# Designing an antibody Fv against a MoaD/ThiS family protein

Target, a MoaD/ThiS family protein: MMIKVKVTAYATLKKYIPQIKIGEFLTLELPEGTQLKEIYDRFLIPQEEVKQVFINGLRAENDTILKEDDRIAIFPPVAGG

Starting Fv, with heavy and light chains each numbered sequentially: VH: QVKLQQSGAEFVKAGASVKLSCKTSGYTITDAFMHWVKQSPGQGLEWIGEIYPRLDNINYNQKFKGKATLTVDKSSSTAYMHLNSLTSEDSAVYYCTSIANSKLSWGQGTTVTVSS VL: DIELTQSPLSLPVSLGDQASISCTSSQSLDAKYGFPIFHWYLQKPGQSPKLLIYTISVRASGVPDRFSGSGSGTDFTLKISRVEAADLGIYFCSQYFNFTYTFGGGTKLEIK

Backbone model:
């Protein structure tokens, strides 16, 4: 069974998903039962470059099972001073 | 570290079958697709198919439907590919490959030689 | 089905030359759905393929900066600014879309 989710990535993470336009989400088809961390794997995004991930506006854990129509936003660490 | 360790070379007669293995370590086999790829002598790479072990969801290249059967033994963290009704055209190096922990890994390959 | 066509099939070089390898897809990889994933691999003699460039332009770990990838739509290019002996081998492009992998036919980089 397949699900469709929407993914975007911000700032320095855009290089791993270069087709994402500013302000847009990319639709992915994934098997039912896919965990959030498999998104990082699909795009070969180093886990240490991901600071926070939100699903539908709520902070999520890497082992969260994705659902149909989930909207996923991936954020890098913020360079601080 | 992710490792994909493939079984040894196979020397088989035409008409026989062979079952190749790909043992995984360094990740949980149900967390990723496992892909199989054929490389014939003097030829490029051909994708055979993929299996998603969490659901046993399998997708085959149409060319290999009926030729290849993909399975996974989760308890031994080992993926298998069964090739039936072998001909000389099946003589090739066969690879398993997977993406886990944000790294793309290939097994070392298994050479299958089919004699008439 | 997406087909990938590599050019040239054989690329003879002298060490220190610049090399350029083309991969053309039968369909645009800028698709809004199913996000095609485009990679380059190097296979050295007697070895399995190794990831070289992923997601069009990102170098894999340990890959020197003399390798670069670029492209969009249907046209993708791998460049090597100064070929070294360790770079000899067969280069493959690949794409993954809608649960189907496709590989290019390969480009052999060899000493002329």
């Amino acid at each position: 069974m397949m699900i469709k989710v929407k993914v975007t990535a911000y700032a320095t993470l855009k290089k791993y998903i270069p087709q994402i336009k500013i302000g847009e989400f990319l639709t992915l088809e994934l098997p039912e039962g896919t965990q959030l961390k498999e998104i990082y794997d699909r795009f070969l995004i180093p886990q240490e470059e991901v600071k926070q991930v939100f699903i539908n506006g709520l902070r999520a854990e890497n082992d969260t099972i994705l659902k149909e129509d989930d909207r996923i936003a991936i954020f890098p660490p913020v360079a601080g001073g | 570290q992710v490792k994909l360790q493939q079984s040894g070379a196979e020397f088989v007669k035409a008409g026989a079958s062979v079952k190749l293995s790909c043992k995984t370590s360094g990740y949980t086999i149900t967390d990723a697709f496992m892909h199989w790829v054929k490389q014939s002598p003097g030829q490029g790479l051909e994708w055979i198919g993929e299996i998603y072990p969490r659901l046993d969801n399998i997708n085959y290249n149409q060319k290999f439907k009926g030729k290849a059967t993909l399975t996974v033994d989760k308890s031994s963290s080992t993926a298998y590919m069964h090739l039936n009704s072998l001909t000389s055209e099946d003589s090739a190096v066969y690879y398993c490959t997977s993406i886990a922990n944000s790294k793309l890994s290939w097994g070392q390959g298994t050479t299958v030689t089919v004699s008439s | 089905d997406i087909e990938l066509t590599q050019s040239p099939l054989s690329l003879p070089v002298s060490l220190g030359d610049q090399a350029s390898i083309s991969c053309t897809s039968s369909q645009s990889l800028d698709a809004k759905y199913g996000f095609p994933i485009f990679h380059w691999y190097l296979q050295k003699p007697g070895q399995s393929p190794k990831l070289l460039i992923y997601t069009i332009s990102v170098r894999a770990s340990g890959v020197p900066d003399r390798f670069s990838g670029s492209g969009s739509g249907t046209d993708f290019t791998l460049k090597i600014s100064r070929v070294e002996a360790a770079d000899l081998g067969i280069y493959f492009c690949s794409q993954y879309f809608n649960f189907t992998y496709t590989f290019g036919g390969g480009t052999k980089l060899e000493i002329k």

All structures and outcomes here are computed predictions, not laboratory measurements.

## The light framework and the heavy loops

Q: Light Y54, in the framework, rests against target Y16 and L44 and hydrogen-bonds to the L44 backbone. What does Y54D do?

A: It comes out far behind the starting baseline in the prediction, with no reliable placement on the target. A short, charged aspartate probably cannot replace a ring against these largely nonpolar residues.

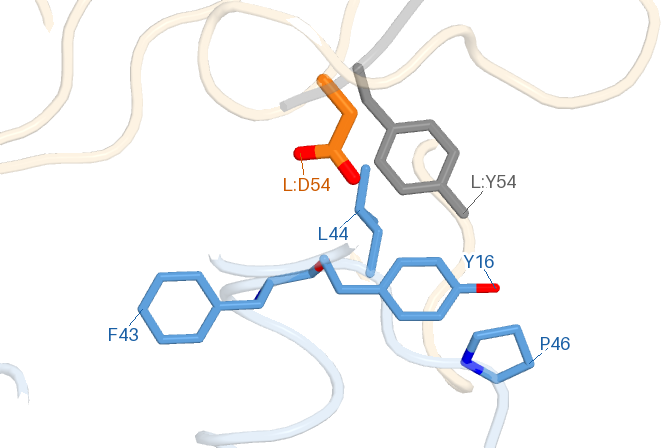
Light Y54D beside target Y16 and L44, with the old side chain gray, the new one orange and target residues blue. Throughout, dashed lines are the polar contacts of just the one model drawn; the text counts only contacts that most of the models share.

Q: In CDR-H2, heavy Y52 touches target P31 and hydrogen-bonds to E38, while heavy R54 meets target Q35, bonds to the G33 backbone and forms a salt bridge with E38. How does Y52L+R54L fare?

A: The prediction puts it far behind, and its position is uncertain. Leucines cannot make those polar bonds, a plausible cost, though neither substitution is isolated.

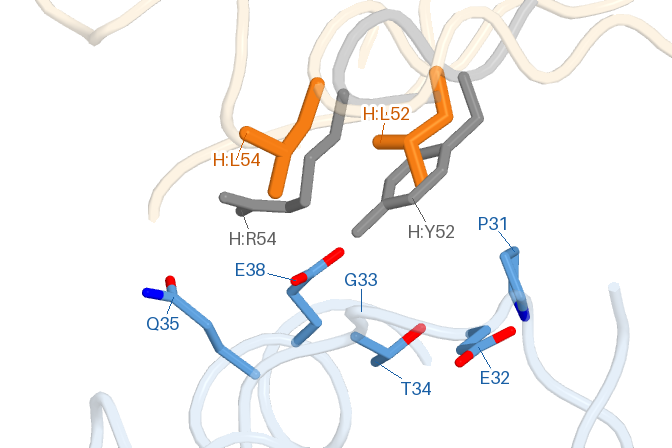
Heavy Y52L+R54L laid onto the baseline pose, near target P31, G33 and E38.

Q: Heavy L55 lies against target P31 and E32, and heavy Y52 against target P31 and E38. What about Y52A+L55F?

A: It comes out level and is not kept. Heavy A52 makes no steady contact, while heavy F55 spreads across target P31 through T34. The new ring may make up for the lost one.

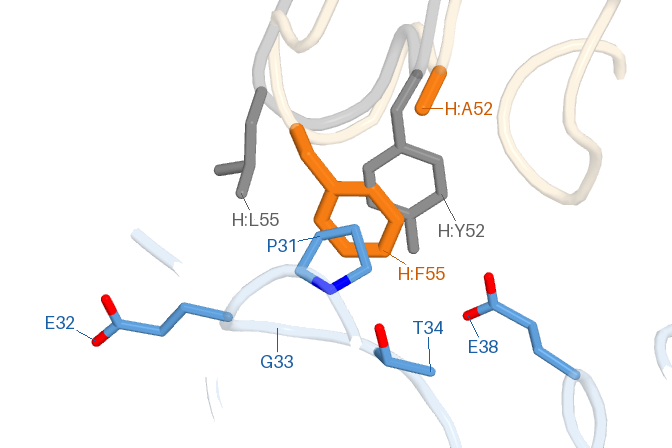
Heavy Y52A+L55F beside target P31 through T34 and E38.

Q: Heavy S102, in CDR-H3, hydrogen-bonds to target D41 and the I45 backbone; both it and light Y54 touch target L44. What follows from heavy S102R + light Y54W?

A: This variant falls behind, without a dependable pose. Both side chains grow and lose a hydroxyl, so either might crowd the site or break its hydrogen bonds.

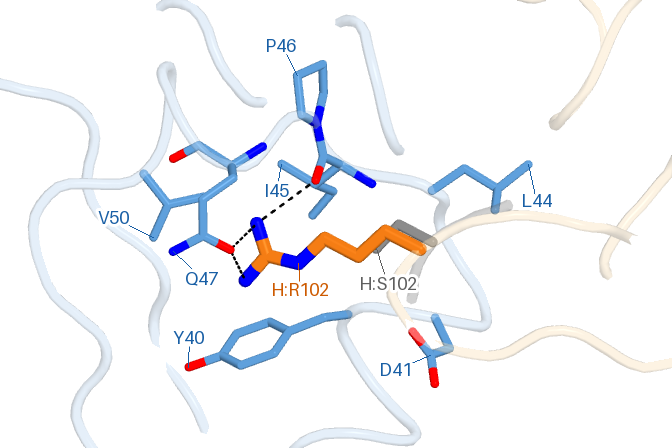
Heavy S102R beside target D41, L44 and I45.

Q: What if heavy R54, which contacts target G33, Q35 and E38, changes alone, as R54M?

A: The prediction is about even, and the baseline stays. Methionine keeps the contact with target Q35 but loses the polar bonds, and heavy Y52 lets go too. New contacts from heavy F33, L55 and N57 may compensate.

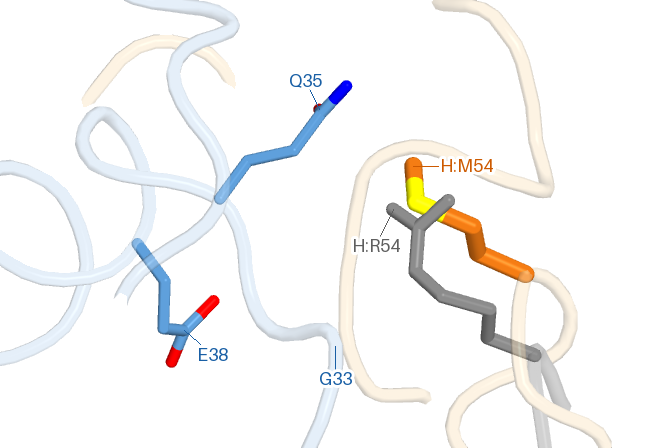
Heavy R54M beside target G33, Q35 and E38.

## CDR-L1 and the heavy loops

Q: Light G34, in CDR-L1, pairs backbone to backbone with target T27, and light Y96, in CDR-L3, grazes target R42. How does G34F+Y96F compare?

A: It comes out behind and cannot be placed with confidence. The backbone pairing may need glycine's small size or flexibility, though the lost tyrosine hydroxyl could also matter.

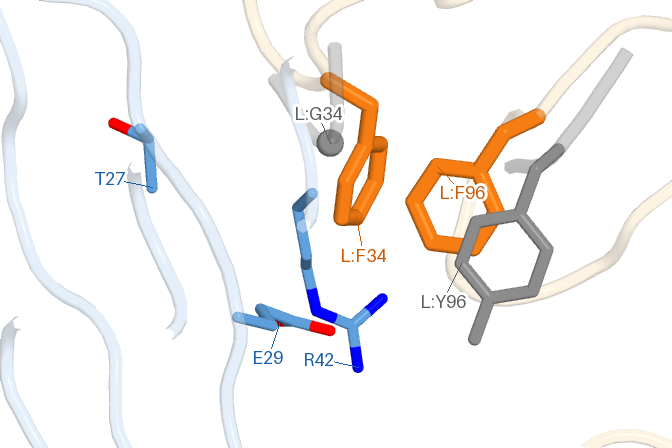
Light G34F+Y96F beside target T27, E29 and R42.

Q: Heavy R54 pairs with target E38, while heavy A100, in CDR-H3, only brushes target D41. Where does R54K+A100G land?

A: Behind the baseline, with an uncertain pose. Lysine keeps the charge but not arginine's bonding geometry, and glycine may loosen its loop; either could contribute.

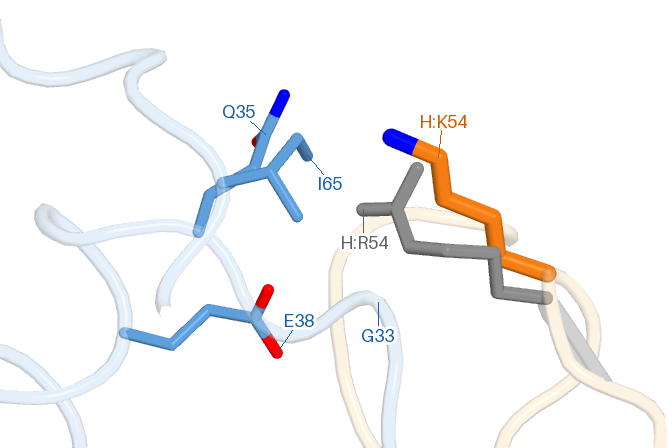
Heavy R54K laid onto the baseline pose, near target G33, Q35 and E38.

Q: Light K32, in CDR-L1, makes only glancing contact with target L26 and T27. What does K32P bring?

A: It comes out ahead in the prediction and becomes the baseline. Proline touches those residues just as lightly. Elsewhere, heavy F33, Y52 and L55 gain contact with target E38, T34 and G33, respectively, while heavy Y52 and R54 release target E38. The local contacts do not explain the gain; proline may steady the loop.

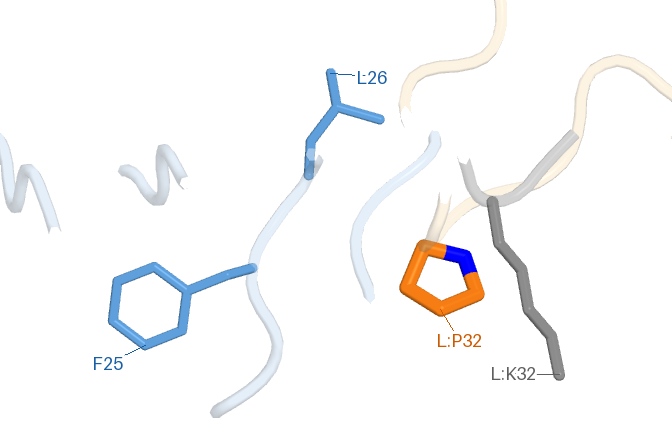
Light K32P beside target F25 and L26.

Q: Heavy R54 still meets target G33 and Q35, and heavy N101, in CDR-H3, makes a backbone hydrogen bond to target D41. What happens with R54P+N101S?

A: The variant drops far behind, with no trustworthy pose. Proline removes arginine's hydrogen bonding and may distort CDR-H2, but the serine's share is unknown.

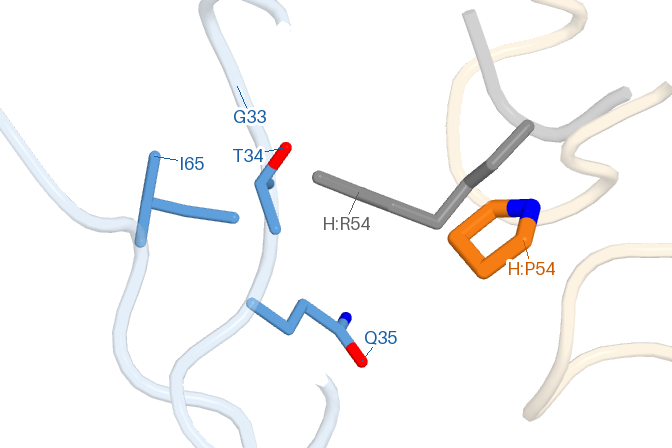
Heavy R54P beside target G33, T34 and Q35.

## CDR-H2 and the light loops

Q: Heavy N57, in CDR-H2, leans on target P31. Does N57V matter?

A: It finishes level and is not adopted. Valine keeps that contact, suggesting that no amide is needed here. Heavy Y52 and R54 regain their bonds to target E38 while other contacts slip away.

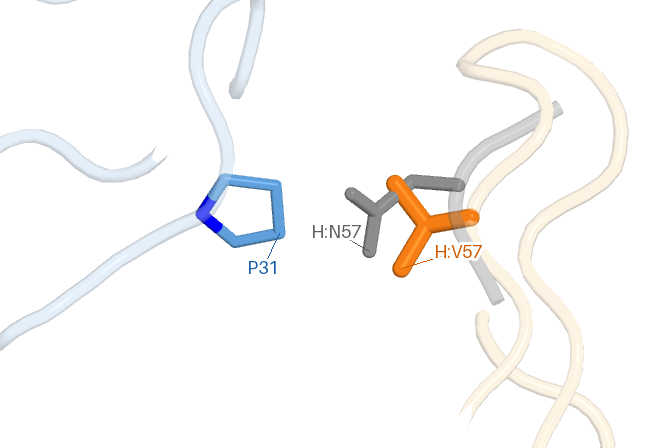
Heavy N57V beside target P31.

Q: Heavy R54 and light G34 bond to the target backbone at G33 and T27, respectively. How does heavy R54K + light G34D do?

A: It ends far behind, its placement unresolved. Besides any cost from lysine, aspartate may strain the backbone pairing or repel nearby target E29.

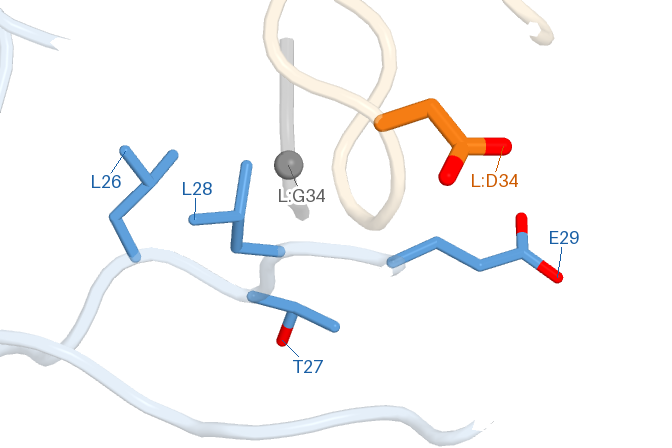
Light G34D beside target L26 through E29.

Q: In CDR-L3, light Y96 skims target R42, and light F99 covers target M2, E29 and P31. What comes of Y96F+F99G?

A: The result is roughly a tie, leaving the baseline unchanged. Light G99 hardly reaches the target, but light F96 meets target L28, and heavy E50 gains a salt bridge to target R42. These gains may offset losses here and on the heavy chain.

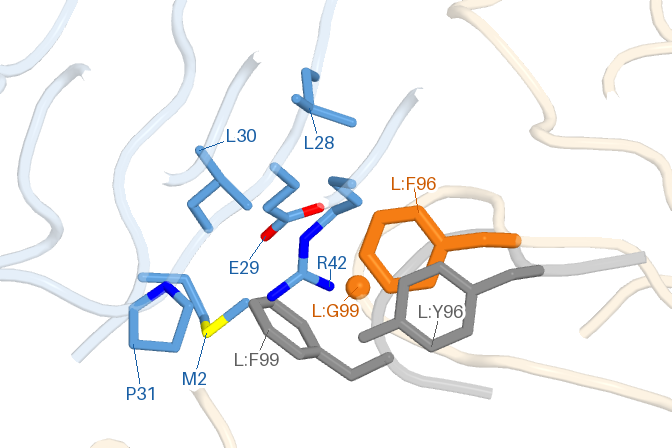
Light Y96F+F99G beside target M2, L28, E29 and R42.

Q: Heavy Y52 now rests on target T34. What is the effect of Y52E?

A: The prediction leaves it far behind, with no clear pose. Since alanine is tolerated here alongside heavy L55F, a negative charge near target E38 is a likelier cause than the missing ring alone.

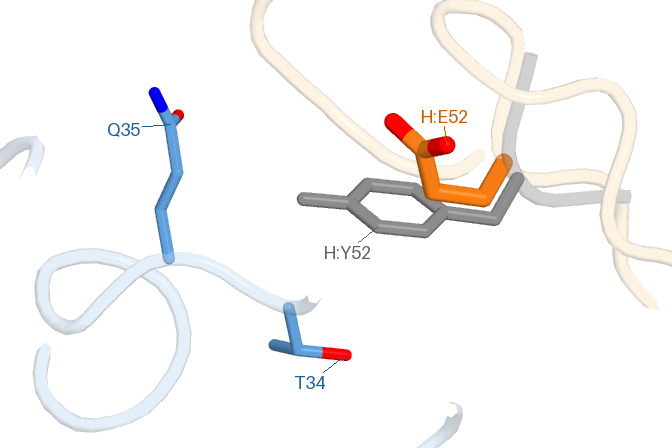
Heavy Y52E laid onto the baseline pose, near target T34 and Q35.

Q: Heavy L55 sits against target P31 and G33. How does L55K turn out?

A: Far behind, and it is not reliably placed. Leucine and phenylalanine both fit here, so this patch seems to prefer a nonpolar partner to a charged one.

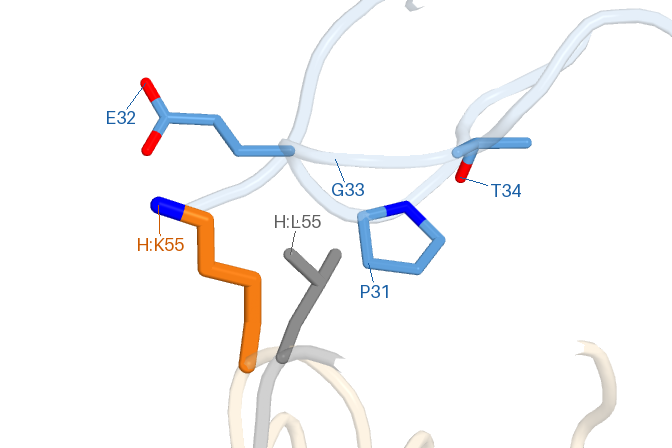
Heavy L55K beside target P31 through T34.

Q: Heavy R54 touches target Q35 and bonds to the G33 backbone. What does R54K do by itself?

A: It comes out behind. Lysine still touches target Q35 but loses the hydrogen bond. Methionine loses it without penalty on the earlier baseline, so that bond is at most a partial explanation.

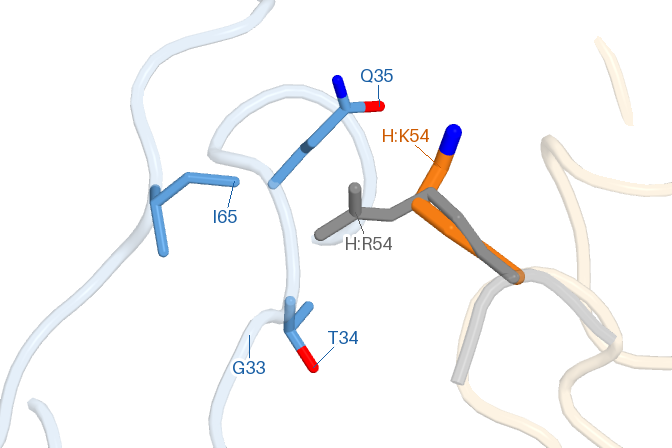
Heavy R54K beside target G33, T34 and Q35.

Q: Heavy Y52 contacts target T34, and light P36, in CDR-L1, makes a backbone hydrogen bond to target Q19. What about heavy Y52I + light P36N?

A: The pair comes out far ahead, and both substitutions join the baseline. Light N36 keeps the bond and also nestles against target Q19, while heavy I52 only grazes target P31 and R42. Heavy E50 and R54 gain salt bridges to target R42 and E38, respectively, and heavy S102 gains a hydrogen bond to target D41. The smaller isoleucine may let its neighbors settle, but neither substitution can be credited alone.

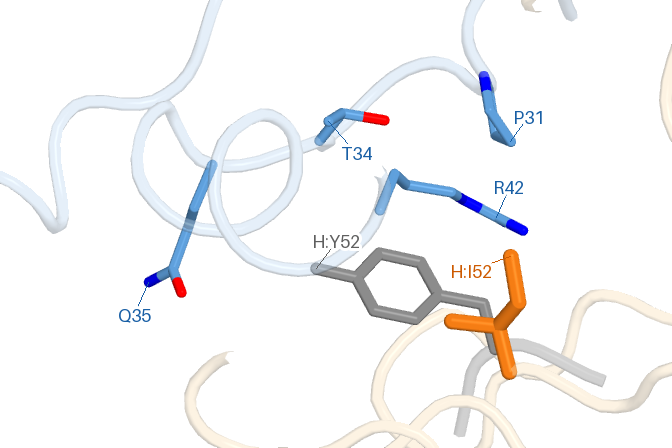
Heavy Y52I beside target P31, T34 and R42.

Q: Light T55, in CDR-L2, touches target Y16 and hydrogen-bonds to the K15 backbone. Where does T55Y stand?

A: It falls far behind in the prediction. Tyrosine touches target Y16, P18 and F43 and bonds to the F43 and L44 backbones, but the K15 bond disappears. Light A31 and G34 also lose their bonds to target Q19, and heavy I99 leaves target L44. The bulky ring may gain its contacts by displacing more useful ones.

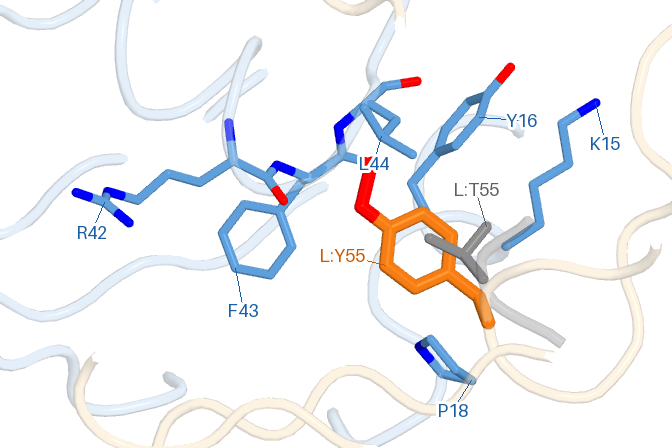
Light T55Y beside target K15, Y16, P18, F43 and L44.

Q: In CDR-H2, heavy E50 and R54 form salt bridges with target R42 and E38, respectively. What does E50D+R54Q do?

A: It trails far behind, with no dependable placement. Aspartate has less reach and glutamine no charge, so both bridges plausibly suffer.

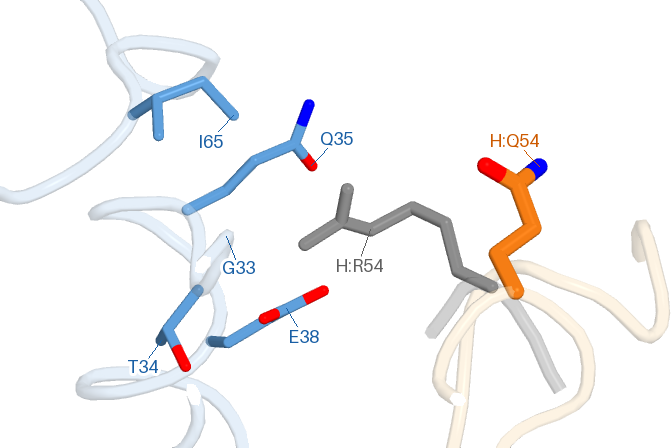
Heavy R54Q laid onto the baseline pose, near target G33, Q35 and E38.

## The whole interface

The best design carries heavy Y52I + light K32P + light P36N. It comes out far ahead of the start, with a confidently predicted interface.

Its sequence: VH: QVKLQQSGAEFVKAGASVKLSCKTSGYTITDAFMHWVKQSPGQGLEWIGEIIPRLDNINYNQKFKGKATLTVDKSSSTAYMHLNSLTSEDSAVYYCTSIANSKLSWGQGTTVTVSS VL: DIELTQSPLSLPVSLGDQASISCTSSQSLDAPYGFNIFHWYLQKPGQSPKLLIYTISVRASGVPDRFSGSGSGTDFTLKISRVEAADLGIYFCSQYFNFTYTFGGGTKLEIK

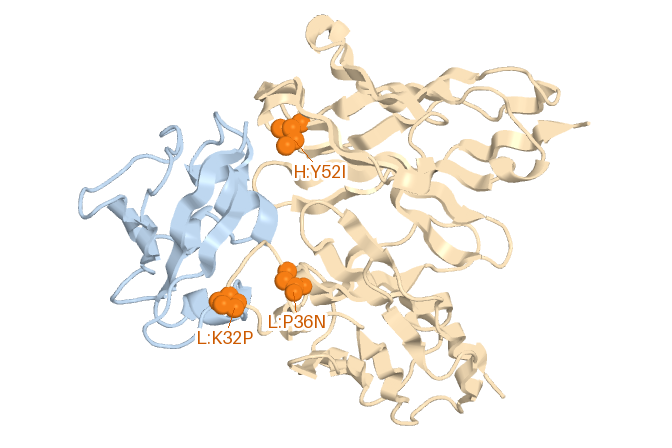
The final complex, target pale blue and binder pale orange, with side chains that differ from the start as orange spheres.

On the heavy chain, the predictions favor complementary charges, with D31, E50 and R54 facing target K37, R42 and E38, respectively. Arginine at 54 may be replaceable, as methionine ties on the starting design, but lysine falls behind. They also favor a nonpolar residue at heavy 55 over target P31, and a small hydrogen-bonding residue at heavy 102 beside target D41. Isoleucine suits heavy 52 when paired with light N36.

On the light chain, they favor P32, G34 and N36 in a loop whose backbone bonds to target T27 and Q19, with light F35 and I37 against target R42 and F43. Light Y54 supplies a ring and a hydrogen bond at target Y16 and L44, next to the compact light T55.

The predictions argue against acidic residues at light 54 or heavy 52, lysine at heavy 55, and a bulky ring at light 55. On the weaker evidence of paired substitutions, they also discourage replacing light G34, enlarging heavy S102, shortening heavy E50 or placing proline at heavy 54.